# Editing an antibody Fv against a cysteine methyltransferase

A phenylalanine in a surface loop marks this site on the target, a cysteine methyltransferase from the Terrabacteria group. Beside it, a helix presents an arginine and an aspartate among nonpolar side chains. All structures here are computed, and every change in binding is predicted rather than measured.

Target sequence: MTFDEAVYSYLLTVPKGRVVTYGMIALAIGHPRAARRVGSALHRNPRPGEIPCHRVVNREGRLAPAFAFGGQRVQADLLLSEGVPSSERDGLLFVDLNEYLWRP

Starting Fv: VH: EVQLVESGGGLVQPGGSLRLSCAASGFTFSEAYMHWVRKAPGKGLEWVARILVFYQLARYADSVKGRFTISADTSKNTAYLQMNSLRAEDTAVYYCSRSTPETSGSMDYWGQGTLVTVSS VL: DIQMTQSPSSLSASVGDRVTITCRASQDVYSWLAWYQEKPGKAPKLLIYSASKLQSGVPSRFSGSRSGTDFTLTISSLQPEDFATYYCQQSDLLQSTFGQGTKVEIK

The two are predicted to dock like this:
Amino acid sequence: MTFDEAVYSYLLTVPKGRVVTYGMIALAIGHPRAARRVGSALHRNPRPGEIPCHRVVNREGRLAPAFAFGGQRVQADLLLSEGVPSSERDGLLFVDLNEYLWRP
Amino acid sequence: EVQLVESGGGLVQPGGSLRLSCAASGFTFSEAYMHWVRKAPGKGLEWVARILVFYQLARYADSVKGRFTISADTSKNTAYLQMNSLRAEDTAVYYCSRSTPETSGSMDYWGQGTLVTVSS
Amino acid sequence: DIQMTQSPSSLSASVGDRVTITCRASQDVYSWLAWYQEKPGKAPKLLIYSASKLQSGVPSRFSGSRSGTDFTLTISSLQPEDFATYYCQQSDLLQSTFGQGTKVEIK
Repeated sequence: MTFDEAVYSYLLTVPKGRVVTYGMIALAIGHPRAARRVGSALHRNPRPGEIPCHRVVNREGRLAPAFAFGGQRVQADLLLSEGVPSSERDGLLFVDLNEYLWRP
Repeated sequence: EVQLVESGGGLVQPGGSLRLSCAASGFTFSEAYMHWVRKAPGKGLEWVARILVFYQLARYADSVKGRFTISADTSKNTAYLQMNSLRAEDTAVYYCSRSTPETSGSMDYWGQGTLVTVSS
Repeated sequence: DIQMTQSPSSLSASVGDRVTITCRASQDVYSWLAWYQEKPGKAPKLLIYSASKLQSGVPSRFSGSRSGTDFTLTISSLQPEDFATYYCQQSDLLQSTFGQGTKVEIK
């Protein structure tokens, strides 16, 4: 199983209405210091819409400014369709991790 | 050059149905938001629906929810508005429009409009 | 439902006048607000997006500003081609709402 395949397999277990962080994925797949590499794997997502990369946020709950085809606003739209609202702070969008972080 | 061309407007009786089409060209259709906006006689602009094409994620104004369905066919670069249970107050010129990636809620290109008349 | 209250509903002005149109949102819409120009028989044209950013190809006499939930479109020196109806539009993630419009007429 490649690094990327491990990231995608983990993401497929994250339910609608929850989010995870890059660091949580990195830890869960046995590469605890590889959070940036997880971000790269998400950019290479071979099945967008199927593999839920929109459920991944940073450790502060920040959405990805370079997400998909419309940046963080597209990610926020997808999260809201799953019941996860965003708030805006200094032009960036955030999810409340206290409320929405997935704890398997 | 971005172009949006609406078609499918016409005269229909109350309770009837109509499907509008918006043929798109000059941009990557699958990466866009597509919108329908209408203007009734003597009234202002009213947003009707939008779809985030790649994810097929649709949203509707309350006035049309349950009666209208927006869709997009990436193989034909065409967005649609299926209008059912039409009422006289749905009489309007219907525009399609698209959003840019940076301004997904702001509509930088619009079609010419197609007239829908709902009348006995 | 977010309501957009646009004022005035109409105004009369002369060429060269400074024109100010306002919109008030019923709740915080951040900077997710656009301004459009509409002329009879033509599709609306985007002027300002993200509250204050000028759309490409739009003359610099148009500007937008935000103070909380209050938004302003300003035309610094009205030109003959600016006689039209103007709309604000908010666009949250669920829905979008236009103001009722402001008709700018020749005095």

HC and LC denote the antibody's heavy and light chains, numbered sequentially along each sequence shown. In the starting model, HC loops cover the phenylalanine, target F69, and make polar contacts with target D77, while LC loops meet target R73, L80 and E88. Each step edits the running best, initially this Fv, and is compared with it.

## Step 1: HC E31Y

HC E31Y, in CDR-H1, outperforms the starting design in silico and becomes the running best. Both glutamate and tyrosine lie against target F69, and HC L52 now reaches that ring too. An aromatic side chain probably suits this nonpolar neighbour better than a carboxylate does.

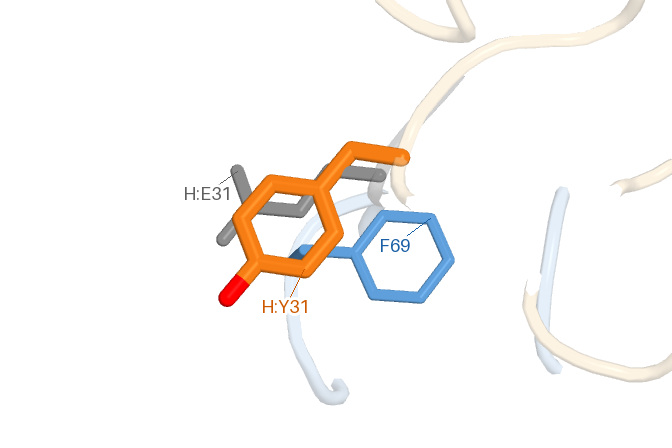
HC E31Y beside target F69, with the old side chain gray, the new one orange and the target residue blue. Dashes in these pictures mark polar contacts in a single prediction; the discussion ignores those that don't recur across predictions.

## Step 2: HC G105A and LC L93T

Together, HC G105A and LC L93T underperform in silico and are dropped. In CDR-H3, alanine only grazes target R73, as glycine did. In CDR-L3, threonine keeps leucine's contacts with target R73, A76 and D77 but loses target L80. HC R59 also loses its salt bridge to target D77, and HC R50 approaches the like-charged target R73. Reduced packing and repulsion could both contribute.

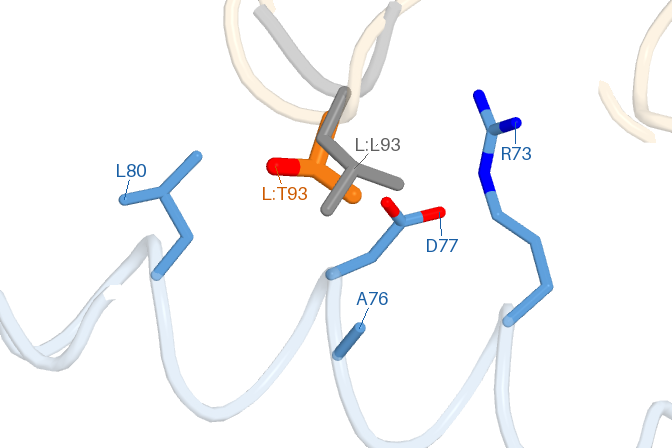
LC L93T with target R73, A76, D77 and L80.

## Step 3: HC S104G

HC S104G performs on a par with the running best in silico, so serine stays. Either residue at this CDR-H3 position only brushes target R73, suggesting that the hydroxyl adds little here.

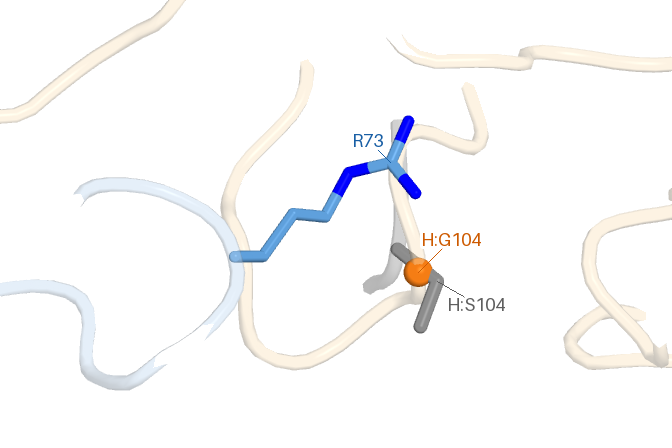
HC S104G near target R73.

## Step 4: HC Y31S

With HC Y31S, the design underperforms in silico, and tyrosine is retained. Serine still touches target F69, but HC L52 and HC Y55 no longer do. The larger residue may help organize a cluster of side chains around that ring.

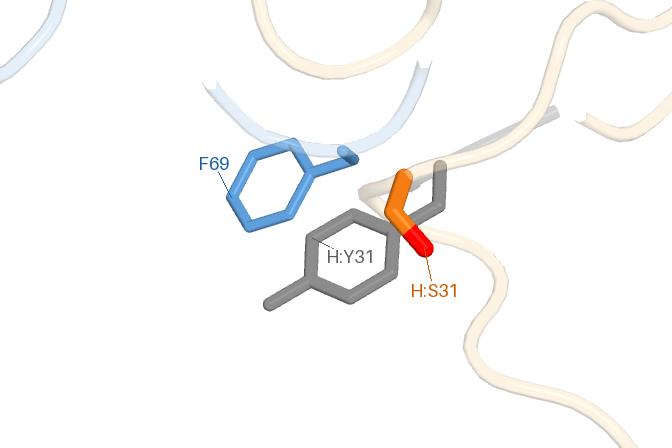
HC Y31S beside target F69.

## Step 5: HC L52N and HC Y55D

The CDR-H2 pair HC L52N and HC Y55D underperforms by a wide margin in silico and is discarded. Previously, leucine rested on target F69, and tyrosine on target G49, F69 and L78. The variant cannot be placed reliably, so its contacts are unknown. An amide and a carboxylate are plausibly poor partners for this nonpolar patch, since both are costly to remove from water.

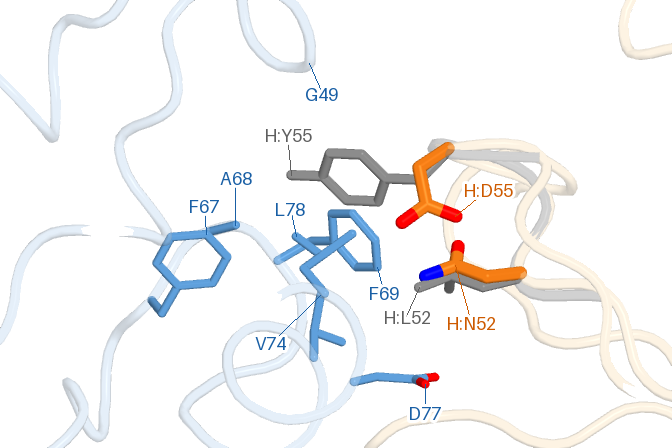
HC Y55D and HC L52N, laid onto the earlier design's pose, with target G49, F67, A68, F69, V74, D77 and L78.

## Step 6: HC Y31F and HC L57N

Combining HC Y31F with HC L57N underperforms heavily in silico, and neither is kept. Phenylalanine preserves the contact with target F69. In CDR-H2, leucine lay against target D77 and S81, whereas asparagine only skims them and target L78. HC R50 gains a salt bridge to target D77, and HC R59 meets target S81. Lost leucine packing may outweigh those gains, though the missing tyrosine hydroxyl could also matter.

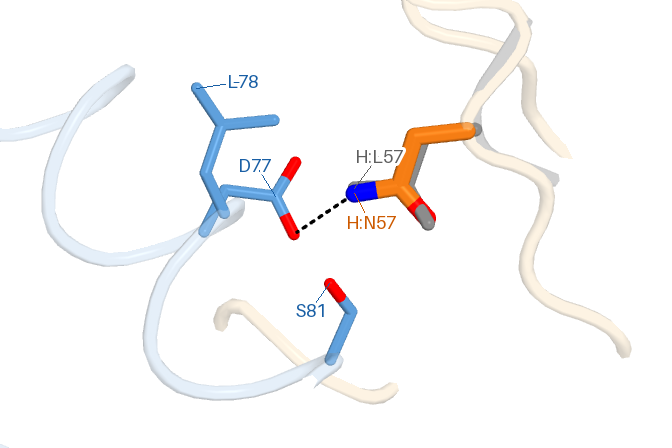
HC L57N with target D77, L78 and S81.

## Step 7: LC S96D

LC S96D roughly matches the running best in silico and is not adopted. Neither residue at this CDR-L3 position makes lasting contact with the target. A salt bridge appears between HC R50 and target D77, showing that an added contact need not improve predicted binding.

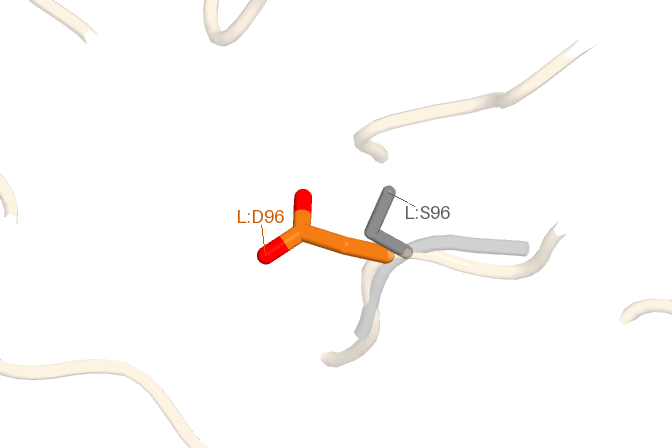
LC S96D, with no target residue close enough to draw.

## Step 8: HC L57Y and HC S104E

The variant carrying HC L57Y and HC S104E greatly underperforms in silico and is set aside. The original leucine met target D77 and S81, while serine grazed target R73. No dependable pose emerges after the edits. Tyrosine might crowd the helix, or glutamate might disturb CDR-H3, but this step cannot separate those possibilities.

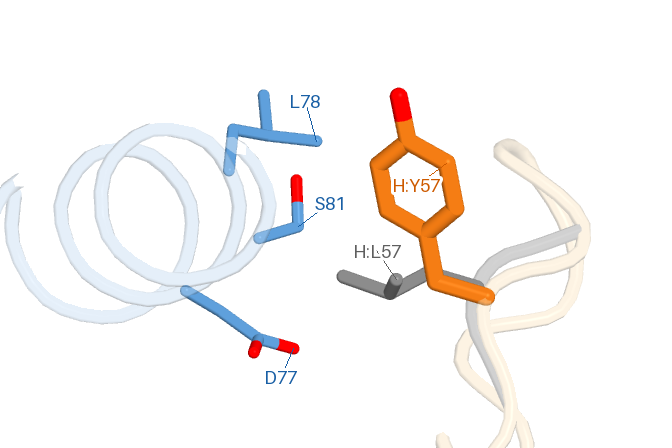
HC L57Y with target D77, L78 and S81.

## Step 9: HC Y55N and LC L93N

HC Y55N and LC L93N jointly underperform in silico, leaving the running best unchanged. The Fv adopts a different pose. HC position 55 trades target G49, F69 and L78 for a glancing touch on target A28, and LC position 93 loses target R73, A76, D77 and L80. Removing two hydrophobic side chains probably leaves too little to hold the original orientation.

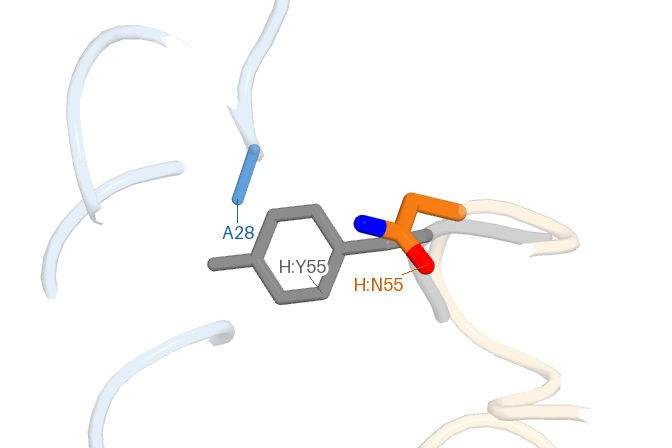
HC Y55N near target A28, with the old binder laid onto the new pose.

## Step 10: HC Y33R and HC F54W

In silico, HC Y33R with HC F54W underperforms severely, and both are dropped. In CDR-H1, tyrosine had hydrogen-bonded to target D77, while the CDR-H2 phenylalanine covered target P48 and F69. Arginine might seem a natural partner for aspartate, but it would join HC R50 and HC R59 near target R73. Crowded charge or added bulk could be responsible, though there is no trustworthy pose to check.

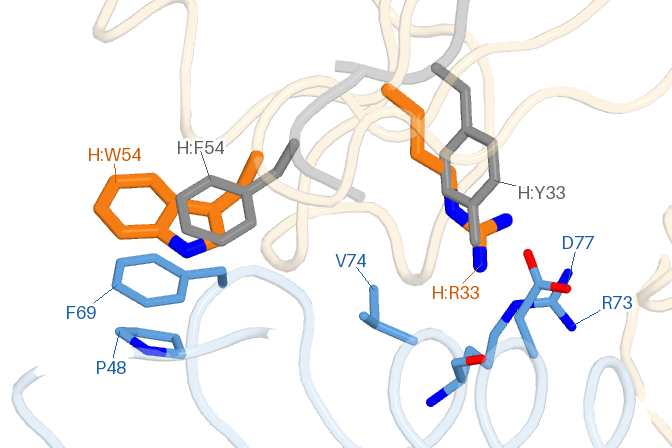
HC Y33R and HC F54W with target P48, F69, R73, V74 and D77.

## Step 11: LC W32E and LC L94M

LC W32E plus LC L94M underperforms sharply in silico and is not carried forward. The CDR-L1 tryptophan had lain against target R73 and target L93, and the CDR-L3 leucine against target L80. The new placement is uncertain. Although glutamate complements arginine in charge, it lacks tryptophan's broad packing surface, which may explain part of the loss.

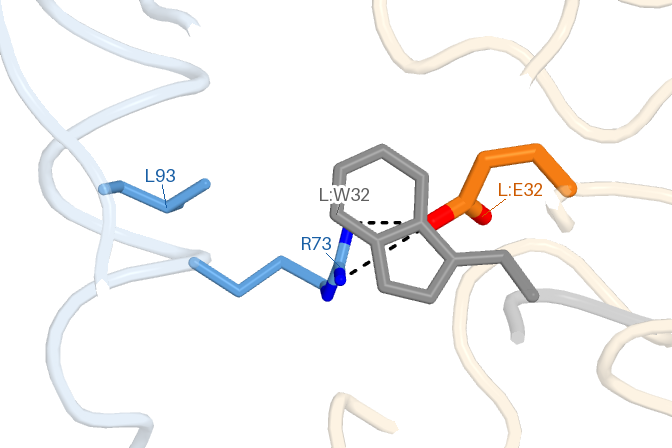
LC W32E with target R73 and target L93.

## Step 12: HC L52I

On its own, HC L52I underperforms by a large margin in silico, so leucine stays. Leucine contacted target F69, and the isoleucine variant yields no reliable pose. The two are isomers, but isoleucine branches closer to the backbone. This position therefore seems sensitive to shape even when hydrophobicity is preserved.

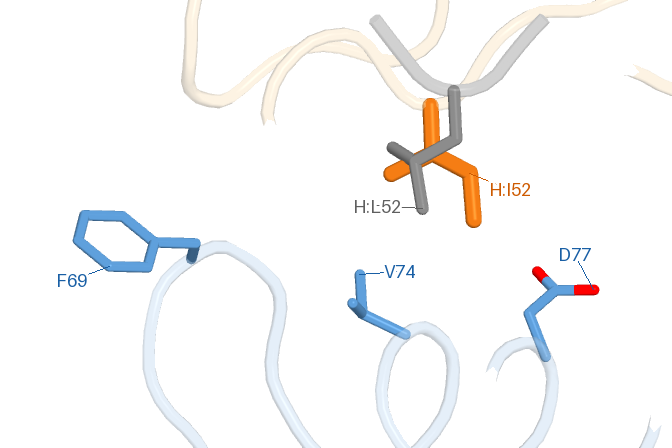
HC L52I with target F69, V74 and D77.

## Step 13: HC G105N and LC Y30R

Together, HC G105N and LC Y30R outperform in silico, and both enter the running best. Asparagine settles against target R73, which glycine hardly reached. In CDR-L1, arginine keeps tyrosine's packing against target E88 and adds a salt bridge to it. Fuller packing and complementary charge are both plausible benefits, but neither edit is tested alone.

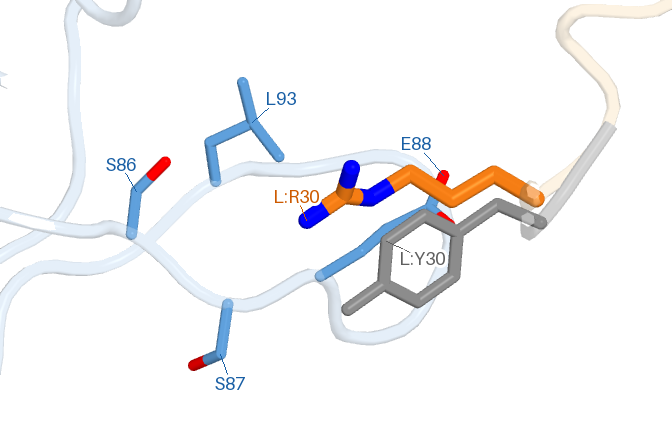
LC Y30R with target S86, S87, E88 and L93.

## Step 14: HC F54W and LC W32Y

The aromatic swaps HC F54W and LC W32Y underperform in silico and are discarded. HC W54 covers target P48 and F69 as phenylalanine did. LC Y32 only brushes target R73 and target L93, where tryptophan lay firmly against that arginine. Target D77 gains packing from HC Y33 but loses both LC L93 and its salt bridge with HC R59. The smaller LC ring is a plausible cause, though the HC edit may share in it.

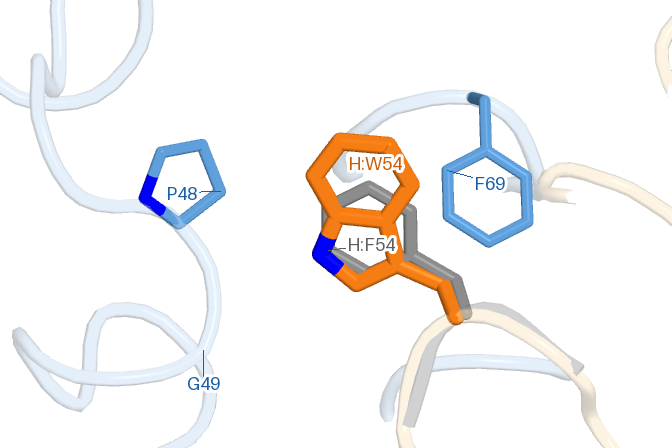
HC F54W with target P48, G49 and F69.

## Step 15: HC R50M and LC D92S

With HC R50M in CDR-H2 and LC D92S in CDR-L3, the design outperforms in silico and becomes the running best. By this stage, the arginine only grazed target D77, and the aspartate target R73. Neither replacement makes a steady contact.

Their neighbours shift, however. HC Y33 and LC L94 gain packing against target D77, and HC P101 against target R73. Target D77 loses HC L57 and the HC R59 salt bridge, while LC L93 leaves target A76. Removing poorly paired charges may let the interface settle, although these mixed changes give no clear explanation.

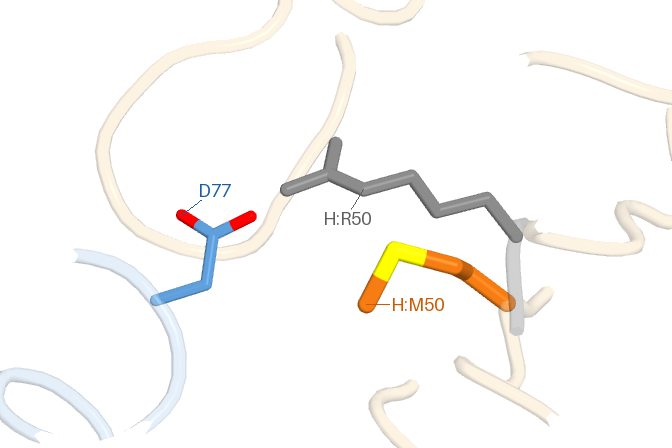
HC R50M near target D77.

## Step 16: HC Y31S and LC R30S

Pairing HC Y31S with LC R30S underperforms in silico, so neither is adopted. HC S31 still meets target F69, but HC P101 loses target V74. In the running best, LC R30 lies along target E88 and hydrogen-bonds to the backbone of target S86, whereas serine offers just a hydrogen bond to target E88. HC Y31S was unfavorable alone in step 4, so the effect of the LC edit remains uncertain.

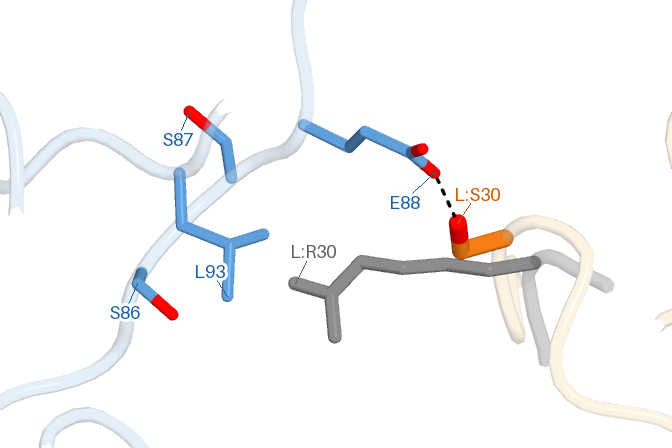
LC R30S with target S86, S87, E88 and L93.

## The resulting design

The best design overall comes from step 15 and far outperforms the start in silico, with a confidently modelled interface. It carries HC E31Y, HC R50M, HC G105N, LC Y30R and LC D92S.

Final Fv: VH: EVQLVESGGGLVQPGGSLRLSCAASGFTFSYAYMHWVRKAPGKGLEWVAMILVFYQLARYADSVKGRFTISADTSKNTAYLQMNSLRAEDTAVYYCSRSTPETSNSMDYWGQGTLVTVSS VL: DIQMTQSPSSLSASVGDRVTITCRASQDVRSWLAWYQEKPGKAPKLLIYSASKLQSGVPSRFSGSRSGTDFTLTISSLQPEDFATYYCQQSSLLQSTFGQGTKVEIK

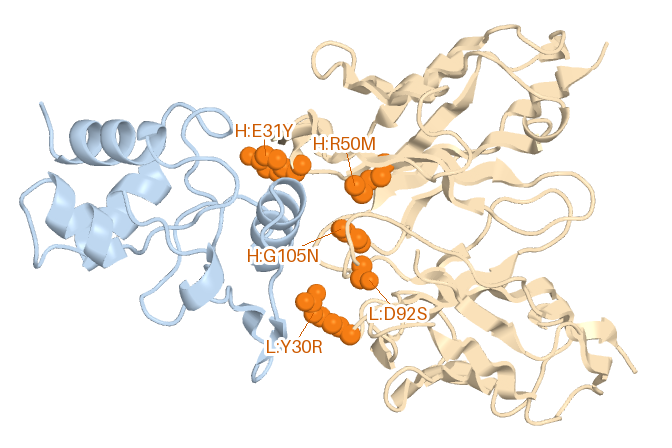
The whole final complex, with the target pale blue, the binder pale orange and side chains that differ from the start as orange spheres.

## What this target wants from a binder

The predictions favor an aromatic and aliphatic cluster around target F69, made of HC Y31, L52, F54 and Y55. Single edits give the clearest evidence: tyrosine is preferred to glutamate or serine at HC 31, and leucine to isoleucine at HC 52.

Along the helix, they favor close packing with well-placed hydrogen bonds. LC W32, HC P101 and HC N105 surround target R73, which also makes backbone hydrogen bonds with LC S91 and HC S104. HC Y33 hydrogen-bonds to target D77, LC L94 covers target D77, L80 and S81, and HC L57 meets target S81. Near target E88, the favored design places a long, positive side chain, LC R30, while HC 50 and LC 92 are uncharged. These last preferences rest on paired edits.

The predictions argue against trading the hydrophobic contact residues for short polar or acidic ones, and against assuming that a conservative swap is harmless. They also give little reason to pursue salt bridges to target D77 at the expense of packing.